Scientist: The target is a phosphotyrosine protein phosphatase I domain-containing protein from unclassified Candidatus Rokubacteria, and the binder is a nanobody.

Target sequence: MNFLFVCTGNVSRSPAAEAVFQDLTSGRYGIRSAGISRFCPRPLSRDDVGWADVVAVMEGDHRAFIVERWPDAASKVRVLEIEDRYHRHDPVLLRLLEAKLGTLLAEIEGGGMIGT

Starting design: EVQLVESGGGLVQPGGSLRLSCAASGFTFKRYDMSWVRQAPGKGLEWIGVIVSTYYPVYNPSLKSLVTISRDNSKNTLYLQMNSLRAEDTATYYCARDPQYGGSPDEMDFDIWGQGTTVTVSS

Predicted structure:
């Protein structure tokens, strides 16, 4: 099972989410992060969206970006609701991610979307 | 109704500093990467840089030490701080909105431009 984390710039929220989720899952799942900006270090691609089973985005604007371009992906997008106000290693960001990604993981593993 | 309005231009002495502002209206500002571009008299357009998120500006390497780009999404405003200004920095300065989707990255392919603000550095 493959998880994609998306924010705007791919320098703070989505790399932090990638790292936190790697720790939570002990590497059991495929994990990528990307940004919606063409100027970011790893711009979001169609191949990333197709590769992912779950697309976790930081804000509603990120979901809108993805759905406008790839409407078939709408059902696999989850919005974490984490604002653009944290540096990569901010303890507040990391605590928010631990809580929100823990909930996401429980929903995915308890809801019958289990990858072994 | 979509508008970008630059302000803060004027006459400045060599070695001085200046902060330009760009007020955005008619669109959801935080969803867009925003760029600064300048045009010296009789010259072509020169890309200064872009700001992607609050914490991620990307600069033209030749100008990186001279400029700082920032944004305040709560005020729909883009900023350009310029320092140690020289006569060659005399130009019209434009803010520009990057297309939300699929624009060419290598040709200032911006979909909305401001009218510009003029900076004159008098030696």
């Amino acid at each position: 099972m493959n998880f994609l984390f998306v924010c705007t710039g791919n320098v703070s929220r989505s790399p932090a989410a990638e790292a936190v989720f790697q720790d939570l899952t002990s590497g059991r799942y495929g994990i990528r992060s990307a940004g919606i900006s063409r100027f970011c270090p790893r711009p979001l691609s169609r191949d990333d969206v197709g590769w992912a089973d779950v697309v976790a985005v930081m804000e509603g604007d990120h979901r809108a970006f993805i759905v406008e371009r790839w409407p078939d992906a709408a059902s696999k997008v989850r919005v974490l609701e984490i604002e653009d106000r944290y540096h990569r290693h901010d303890p507040v960001l990391l605590r928010l991610l631990e809580a929100k990604l823990g909930t996401l993981l429980a929903e995915i593993e308890g809801g019958g979307m289990i990858g072994t | 109704e979509v508008q970008l309005v630059e302000s803060g231009g004027g006459l400045v002495q060599p070695g001085g500093s200046l902060r330009l502002s760009c007020a955005a209206s008619g669109f959801t500002f935080k969803r867009y990467d925003m760029s600064w571009v300048r045009q010296a008299p009789g010259k072509g357009l020169e890309w200064i840089g872009v700001i992607v998120s609050t914490y991620y500006p990307v600069y033209n390497p030749s100008l990186k030490s001279l400029v700082t780009i920032s944004r305040d999404n709560s005020k729909n405003t883009l900023y350009l701080q310029m320092n140690s200004l020289r006569a060659e920095d005399t130009a019209t300065y434009y803010c520009a909105r990057d297309p939300q989707y699929g624009g060419s990255p290598d040709e200032m392919d911006f979909d909305i431009w401001g009218q510009g603000t003029t900076v004159t550095v008098s030696s």

How does the nanobody sit?

Colleague: The structures and every change in binding are predictions, not measurements. Numbering is sequential along each chain, with no antibody scheme. In CDR1, Lys30 forms a salt bridge with target Glu59, Arg31 rests against target Asp61, and Asp33 hydrogen-bonds to target Ser37. CDR2 lies across the target loops bearing Thr8, Phe39 and Tyr86, while CDR3 reaches target Arg38 and Arg69. This design is the current lead.

Scientist: What happens with binder tyrosine 55 to asparagine and tyrosine 101 to arginine?

Colleague: Predicted binding is much weaker, with no reliable pose. In the lead, Tyr55 lies against target Arg85, Tyr86 and His87, and Tyr101 against target Arg69. Lost ring contacts or repulsion between arginines could be responsible.

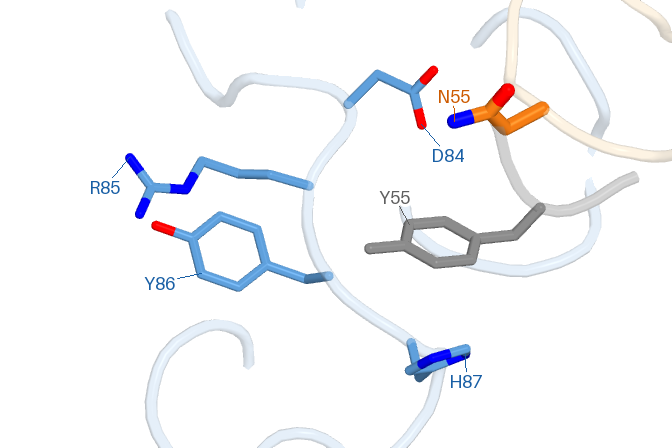
Tyrosine 55 to asparagine, overlaid on the lead's pose, with the old side chain gray, the new orange, and target Asp84 through His87 blue. Only one of the repeated predictions is pictured each time, with dashes for its possible hydrogen bonds; some don't hold up in repeat predictions, and the text doesn't count them.

Scientist: And arginine 31 to leucine with glutamine 100 to tyrosine?

Colleague: The pair is predicted to be strongly deleterious, and its placement is uncertain. Leucine removes a positive charge beside target Asp61, while tyrosine adds bulk where CDR3 only grazes target Phe65. Either might hurt.

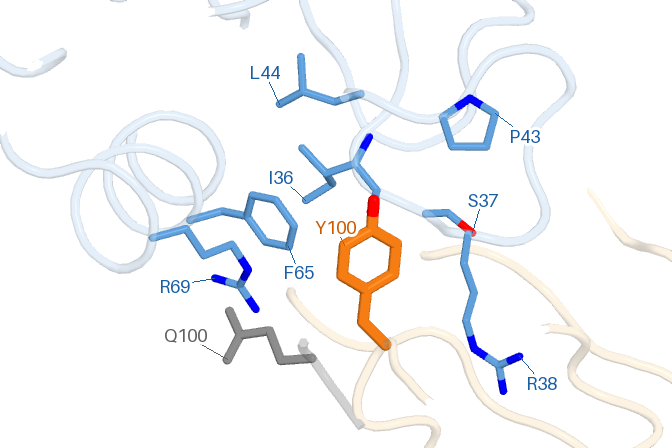
Glutamine 100 to tyrosine, overlaid on the lead's pose near target Arg38, Phe65 and Arg69.

Scientist: What about valine 50 to phenylalanine?

Colleague: The predicted effect is strongly negative. Val50 in CDR2 sits against target Phe39, where a ring probably lacks room, though no dependable pose confirms that.

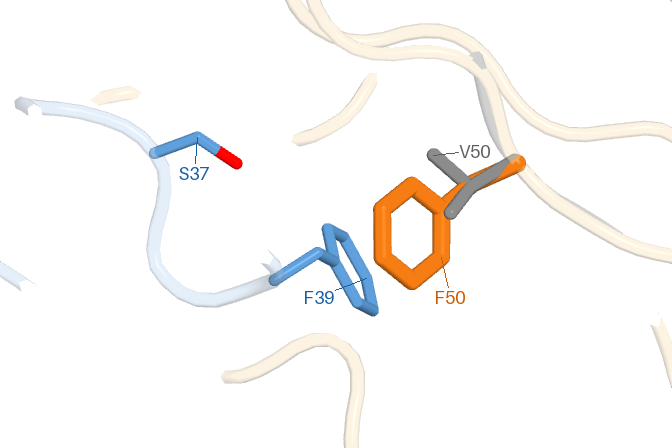
Valine 50 to phenylalanine, overlaid on the lead's pose near target Ser37 and Phe39.

Scientist: This round combines tyrosine 56 to phenylalanine with aspartate 98 to proline.

Colleague: Predicted binding is far weaker, and the new contacts are unclear. Tyr56 in CDR2 touches target Val11, Cys40 and Pro41, while Asp98 in CDR3 forms a salt bridge with target Arg38. The missing hydroxyl may matter, or proline may distort CDR3.

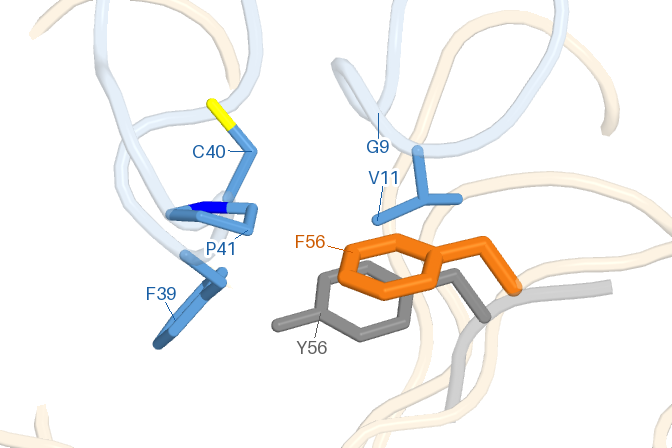
Tyrosine 56 to phenylalanine beside target Val11, Cys40 and Pro41.

Scientist: How does arginine 31 to serine fare?

Colleague: It is predicted to be deleterious, without a trustworthy pose. Short, uncharged serine is presumably a poorer partner than arginine for Asp61 on the target helix.

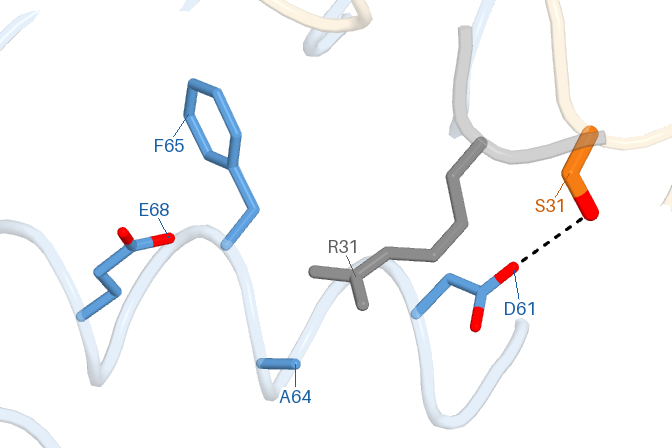
Arginine 31 to serine near target Asp61 and Phe65.

Scientist: And tyrosine 56 to valine?

Colleague: The predicted effect is large and negative. The complex is uncertain, but valine probably cannot span target Val11, Cys40 and Pro41 as the ring does.

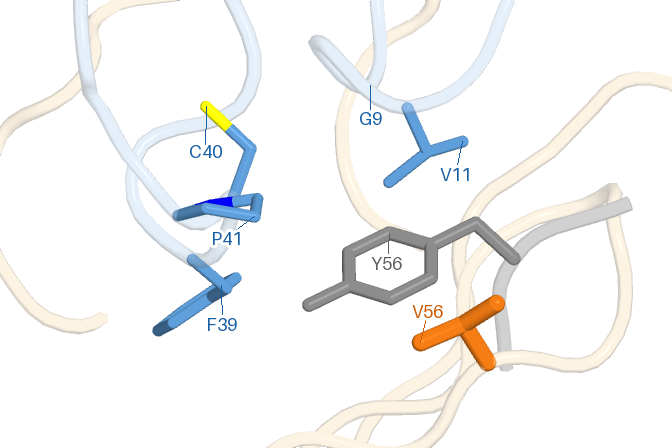
Tyrosine 56 to valine among target Val11, Cys40 and Pro41.

Scientist: What of threonine 54 to valine with proline 105 to arginine?

Colleague: Predicted binding is stronger, and this becomes the current lead. In CDR2, Val54 gives up threonine's side-chain hydrogen bond to target Asp84 but keeps the backbone one. In CDR3, Pro105 only brushes target Arg38, whereas Arg105 lies against target Phe39. Binder Tyr56 gains contact with target Gly9 and a hydrogen bond to the target Phe39 backbone, while binder Tyr55 loses target Arg85. A closer fit around Phe39 may explain the gain, but neither substitution can be credited alone.

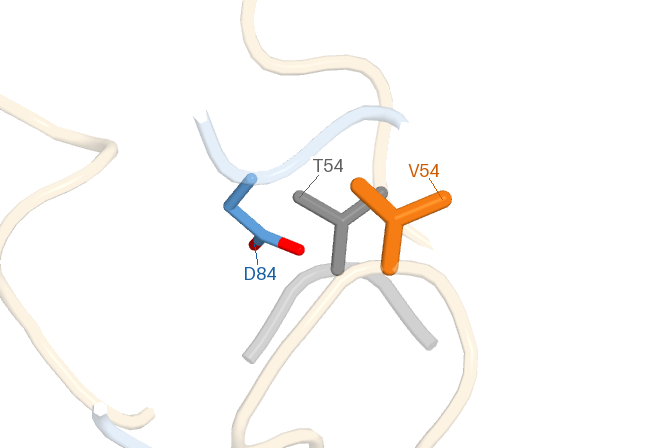
Threonine 54 to valine beside target Asp84.

Scientist: On that lead, what does aspartate 33 to arginine do?

Colleague: It is predicted to be highly deleterious, leaving no clear binding pose. Asp33 hydrogen-bonds to target Ser37, and a long, positive side chain probably cannot keep that arrangement.

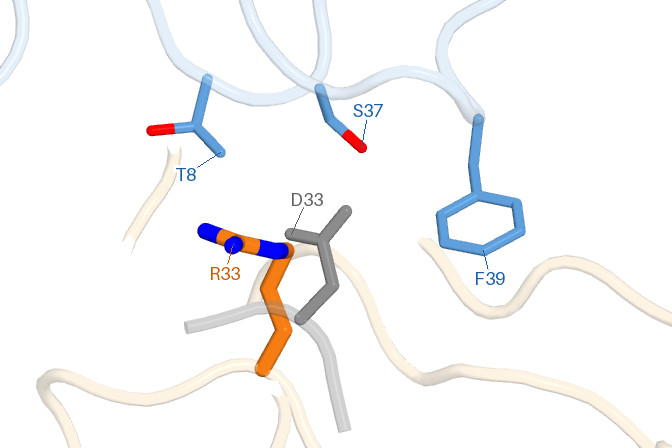
Aspartate 33 to arginine near target Thr8, Ser37 and Phe39.

Scientist: And tyrosine 55 to glutamine with aspartate 98 to leucine?

Colleague: Predicted binding is weaker. Gln55 keeps target His87 but loses target Tyr86, and Leu98 trades the salt bridge with target Arg38 for contact with target Phe39. Binder Gly102 gains a backbone hydrogen bond to target Arg38, but binder Tyr56 loses its recently added contacts. Looser CDR2 packing is a plausible cause.

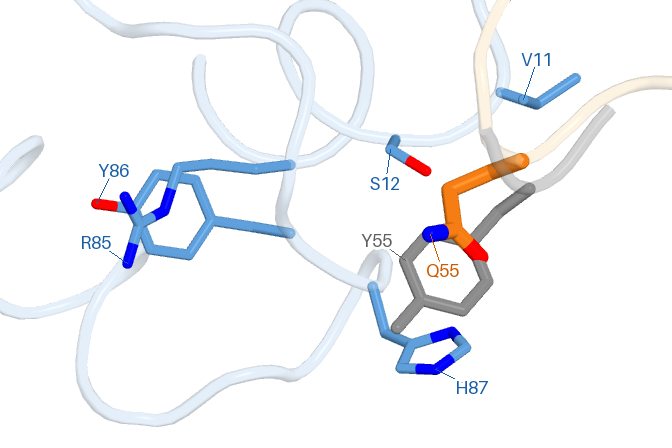
Tyrosine 55 to glutamine beside target Tyr86 and His87.

Scientist: This round pairs arginine 31 to serine with tyrosine 55 to glycine.

Colleague: The predicted effect is strongly negative, and the pose is unresolved. The pair removes Arg31, which in this lead forms a salt bridge with target Asp61, and the ring that meets target Tyr86 and His87. Both losses may contribute.

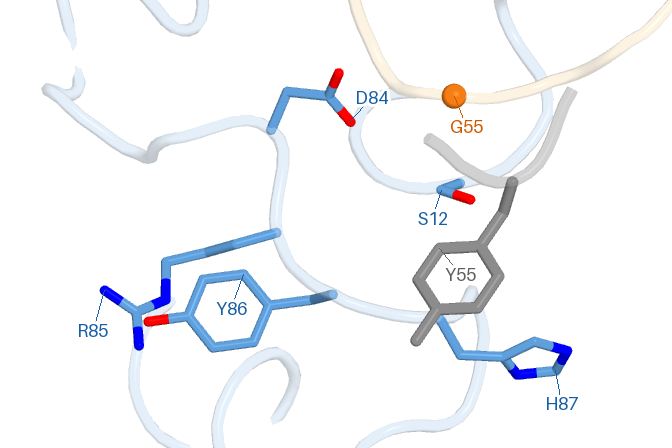
Tyrosine 55 to glycine, overlaid on the lead's pose near target Tyr86 and His87.

Scientist: What about serine 53 to methionine with glutamine 100 to isoleucine?

Colleague: Much weaker binding is predicted, with no convincing placement. Ser53 in CDR2 has only slight contact with target Val11 and Asp84, as Gln100 does with target Phe65. Hydrophobic replacements may suit one or both sites poorly, but these contacts don't settle it.

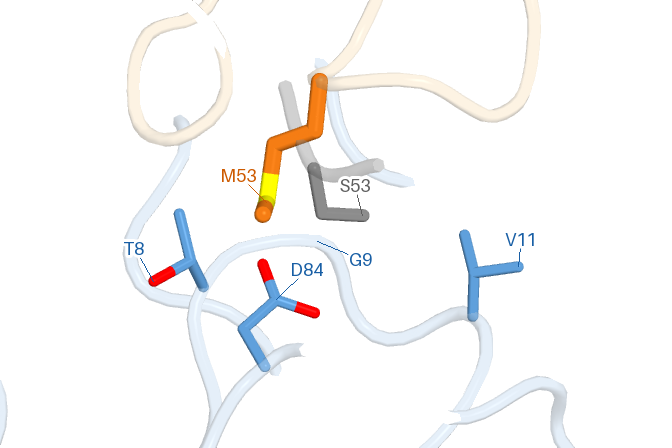
Serine 53 to methionine near target Thr8, Gly9, Val11 and Asp84.

Scientist: And valine 58 to threonine?

Colleague: That is predicted to be strongly deleterious. Val58 in CDR2 hardly reaches target Phe39, and Thr58 makes no consistent target contact. The contacts don't explain so large an effect.

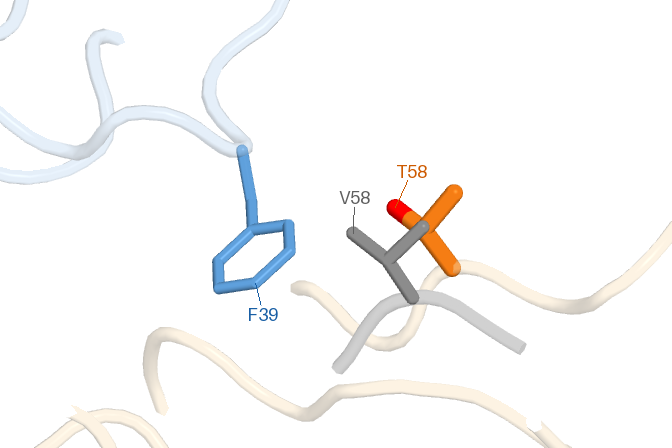
Valine 58 to threonine near target Phe39.

Scientist: How about aspartate 98 to isoleucine?

Colleague: It is predicted to be neutral, so the current lead keeps aspartate. Ile98 loses the salt bridge with target Arg38 and leans on target Phe39, while binder Asp109 pairs with that arginine instead, which may compensate.

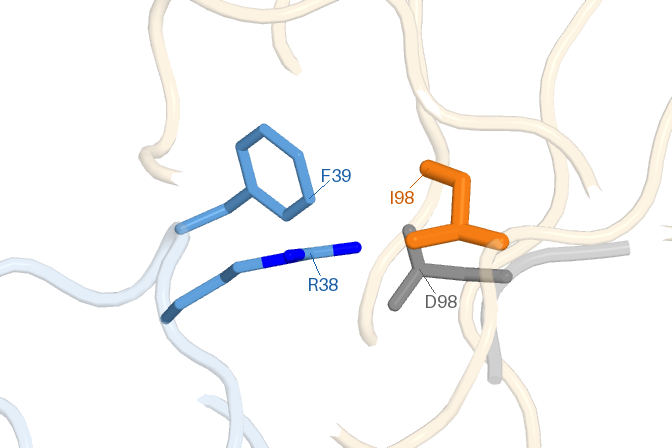
Aspartate 98 to isoleucine beside target Arg38 and Phe39.

Scientist: What does valine 50 to tyrosine do?

Colleague: Predicted binding is far weaker, and the nanobody cannot be placed reliably. As with phenylalanine, the ring probably crowds target Phe39 where valine fits.

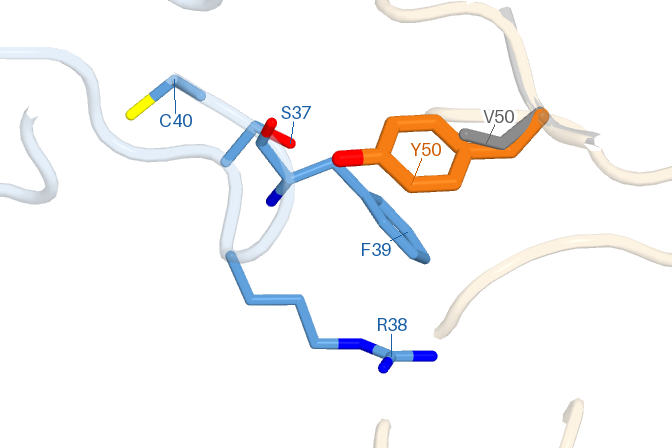
Valine 50 to tyrosine, overlaid on the lead's pose near target Ser37 through Cys40.

Scientist: And tyrosine 55 to glycine with glycine 102 to glutamate?

Colleague: A large negative effect is predicted, with the pose in doubt. The ring against target Tyr86 and His87 is removed again. Gly102 in CDR3 skims target Arg38 and Arg69, so an acid might seem suitable, but any attraction may be outweighed by losing that ring or the flexibility of Gly102.

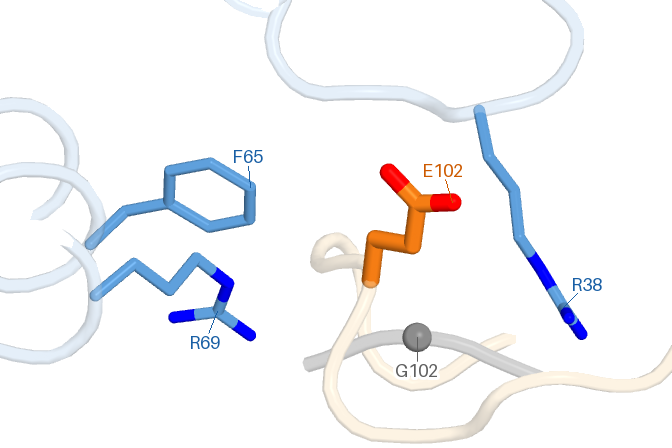
Glycine 102 to glutamate near target Arg38, Phe65 and Arg69.

Scientist: What about serine 53 to glutamate?

Colleague: It is predicted to be strongly beneficial and becomes the current lead. Where serine scarcely meets the target, Glu53 hydrogen-bonds to the backbone of target Thr8 and Gly9, nestles against both, and forms a salt bridge with target Arg13. In this enzyme family that loop binds phosphate, so it plausibly suits a carboxylate. These gains apparently outweigh the like charge of nearby target Asp84.

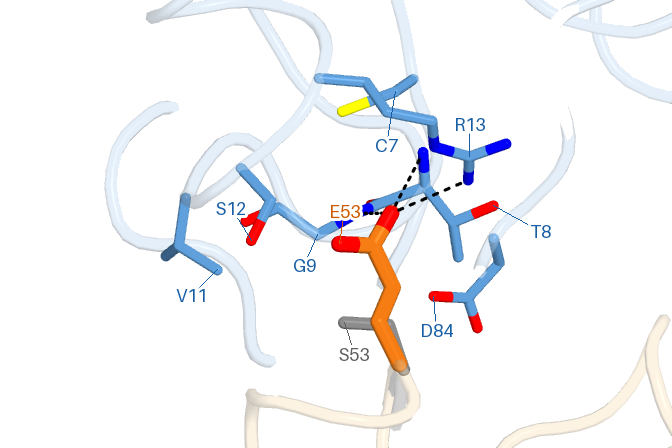
Serine 53 to glutamate among target Thr8, Gly9, Arg13 and Asp84.

Scientist: Which design ranks highest overall?

Colleague: The one carrying serine 53 to glutamate, threonine 54 to valine and proline 105 to arginine. Its predicted binding is far stronger than the starting design's, and its interface is modelled with confidence.

Final design: EVQLVESGGGLVQPGGSLRLSCAASGFTFKRYDMSWVRQAPGKGLEWIGVIVEVYYPVYNPSLKSLVTISRDNSKNTLYLQMNSLRAEDTATYYCARDPQYGGSRDEMDFDIWGQGTTVTVSS

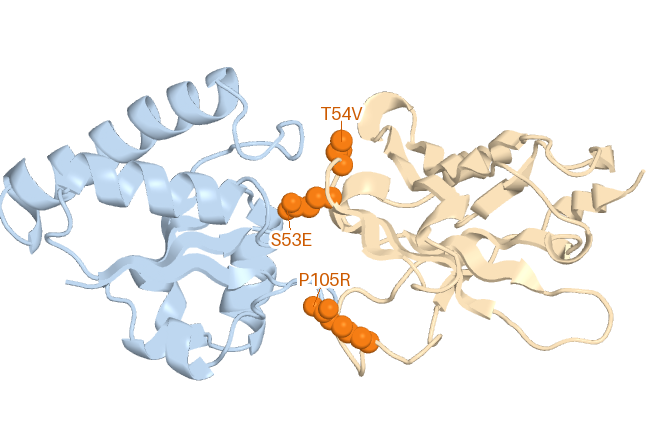
The final complex, with the target pale blue, the binder pale orange, and side chains that differ from the start as orange spheres.

Scientist: So what does this target want from a binder?

Colleague: The predictions favor glutamate at binder position 53, reaching target Arg13 and the neighboring loop backbone. Around it, they favor compact valine at 50 against target Phe39, tyrosine at 56 across target Val11, Cys40 and Pro41, arginine at 31 for target Asp61, and aspartate at 33 for target Ser37. Tyrosine at 55 also seems preferred, though it only changes alongside other residues. Binder Val54 and Arg105 are favored as a pair, although Arg105 is not among the final design's main contacts. Position 98 accepts aspartate or isoleucine, perhaps because another acid can serve target Arg38.

The predictions argue against aromatic rings at binder position 50, reversing the charge at 33, small replacements at 31 or 56, and threonine at 58.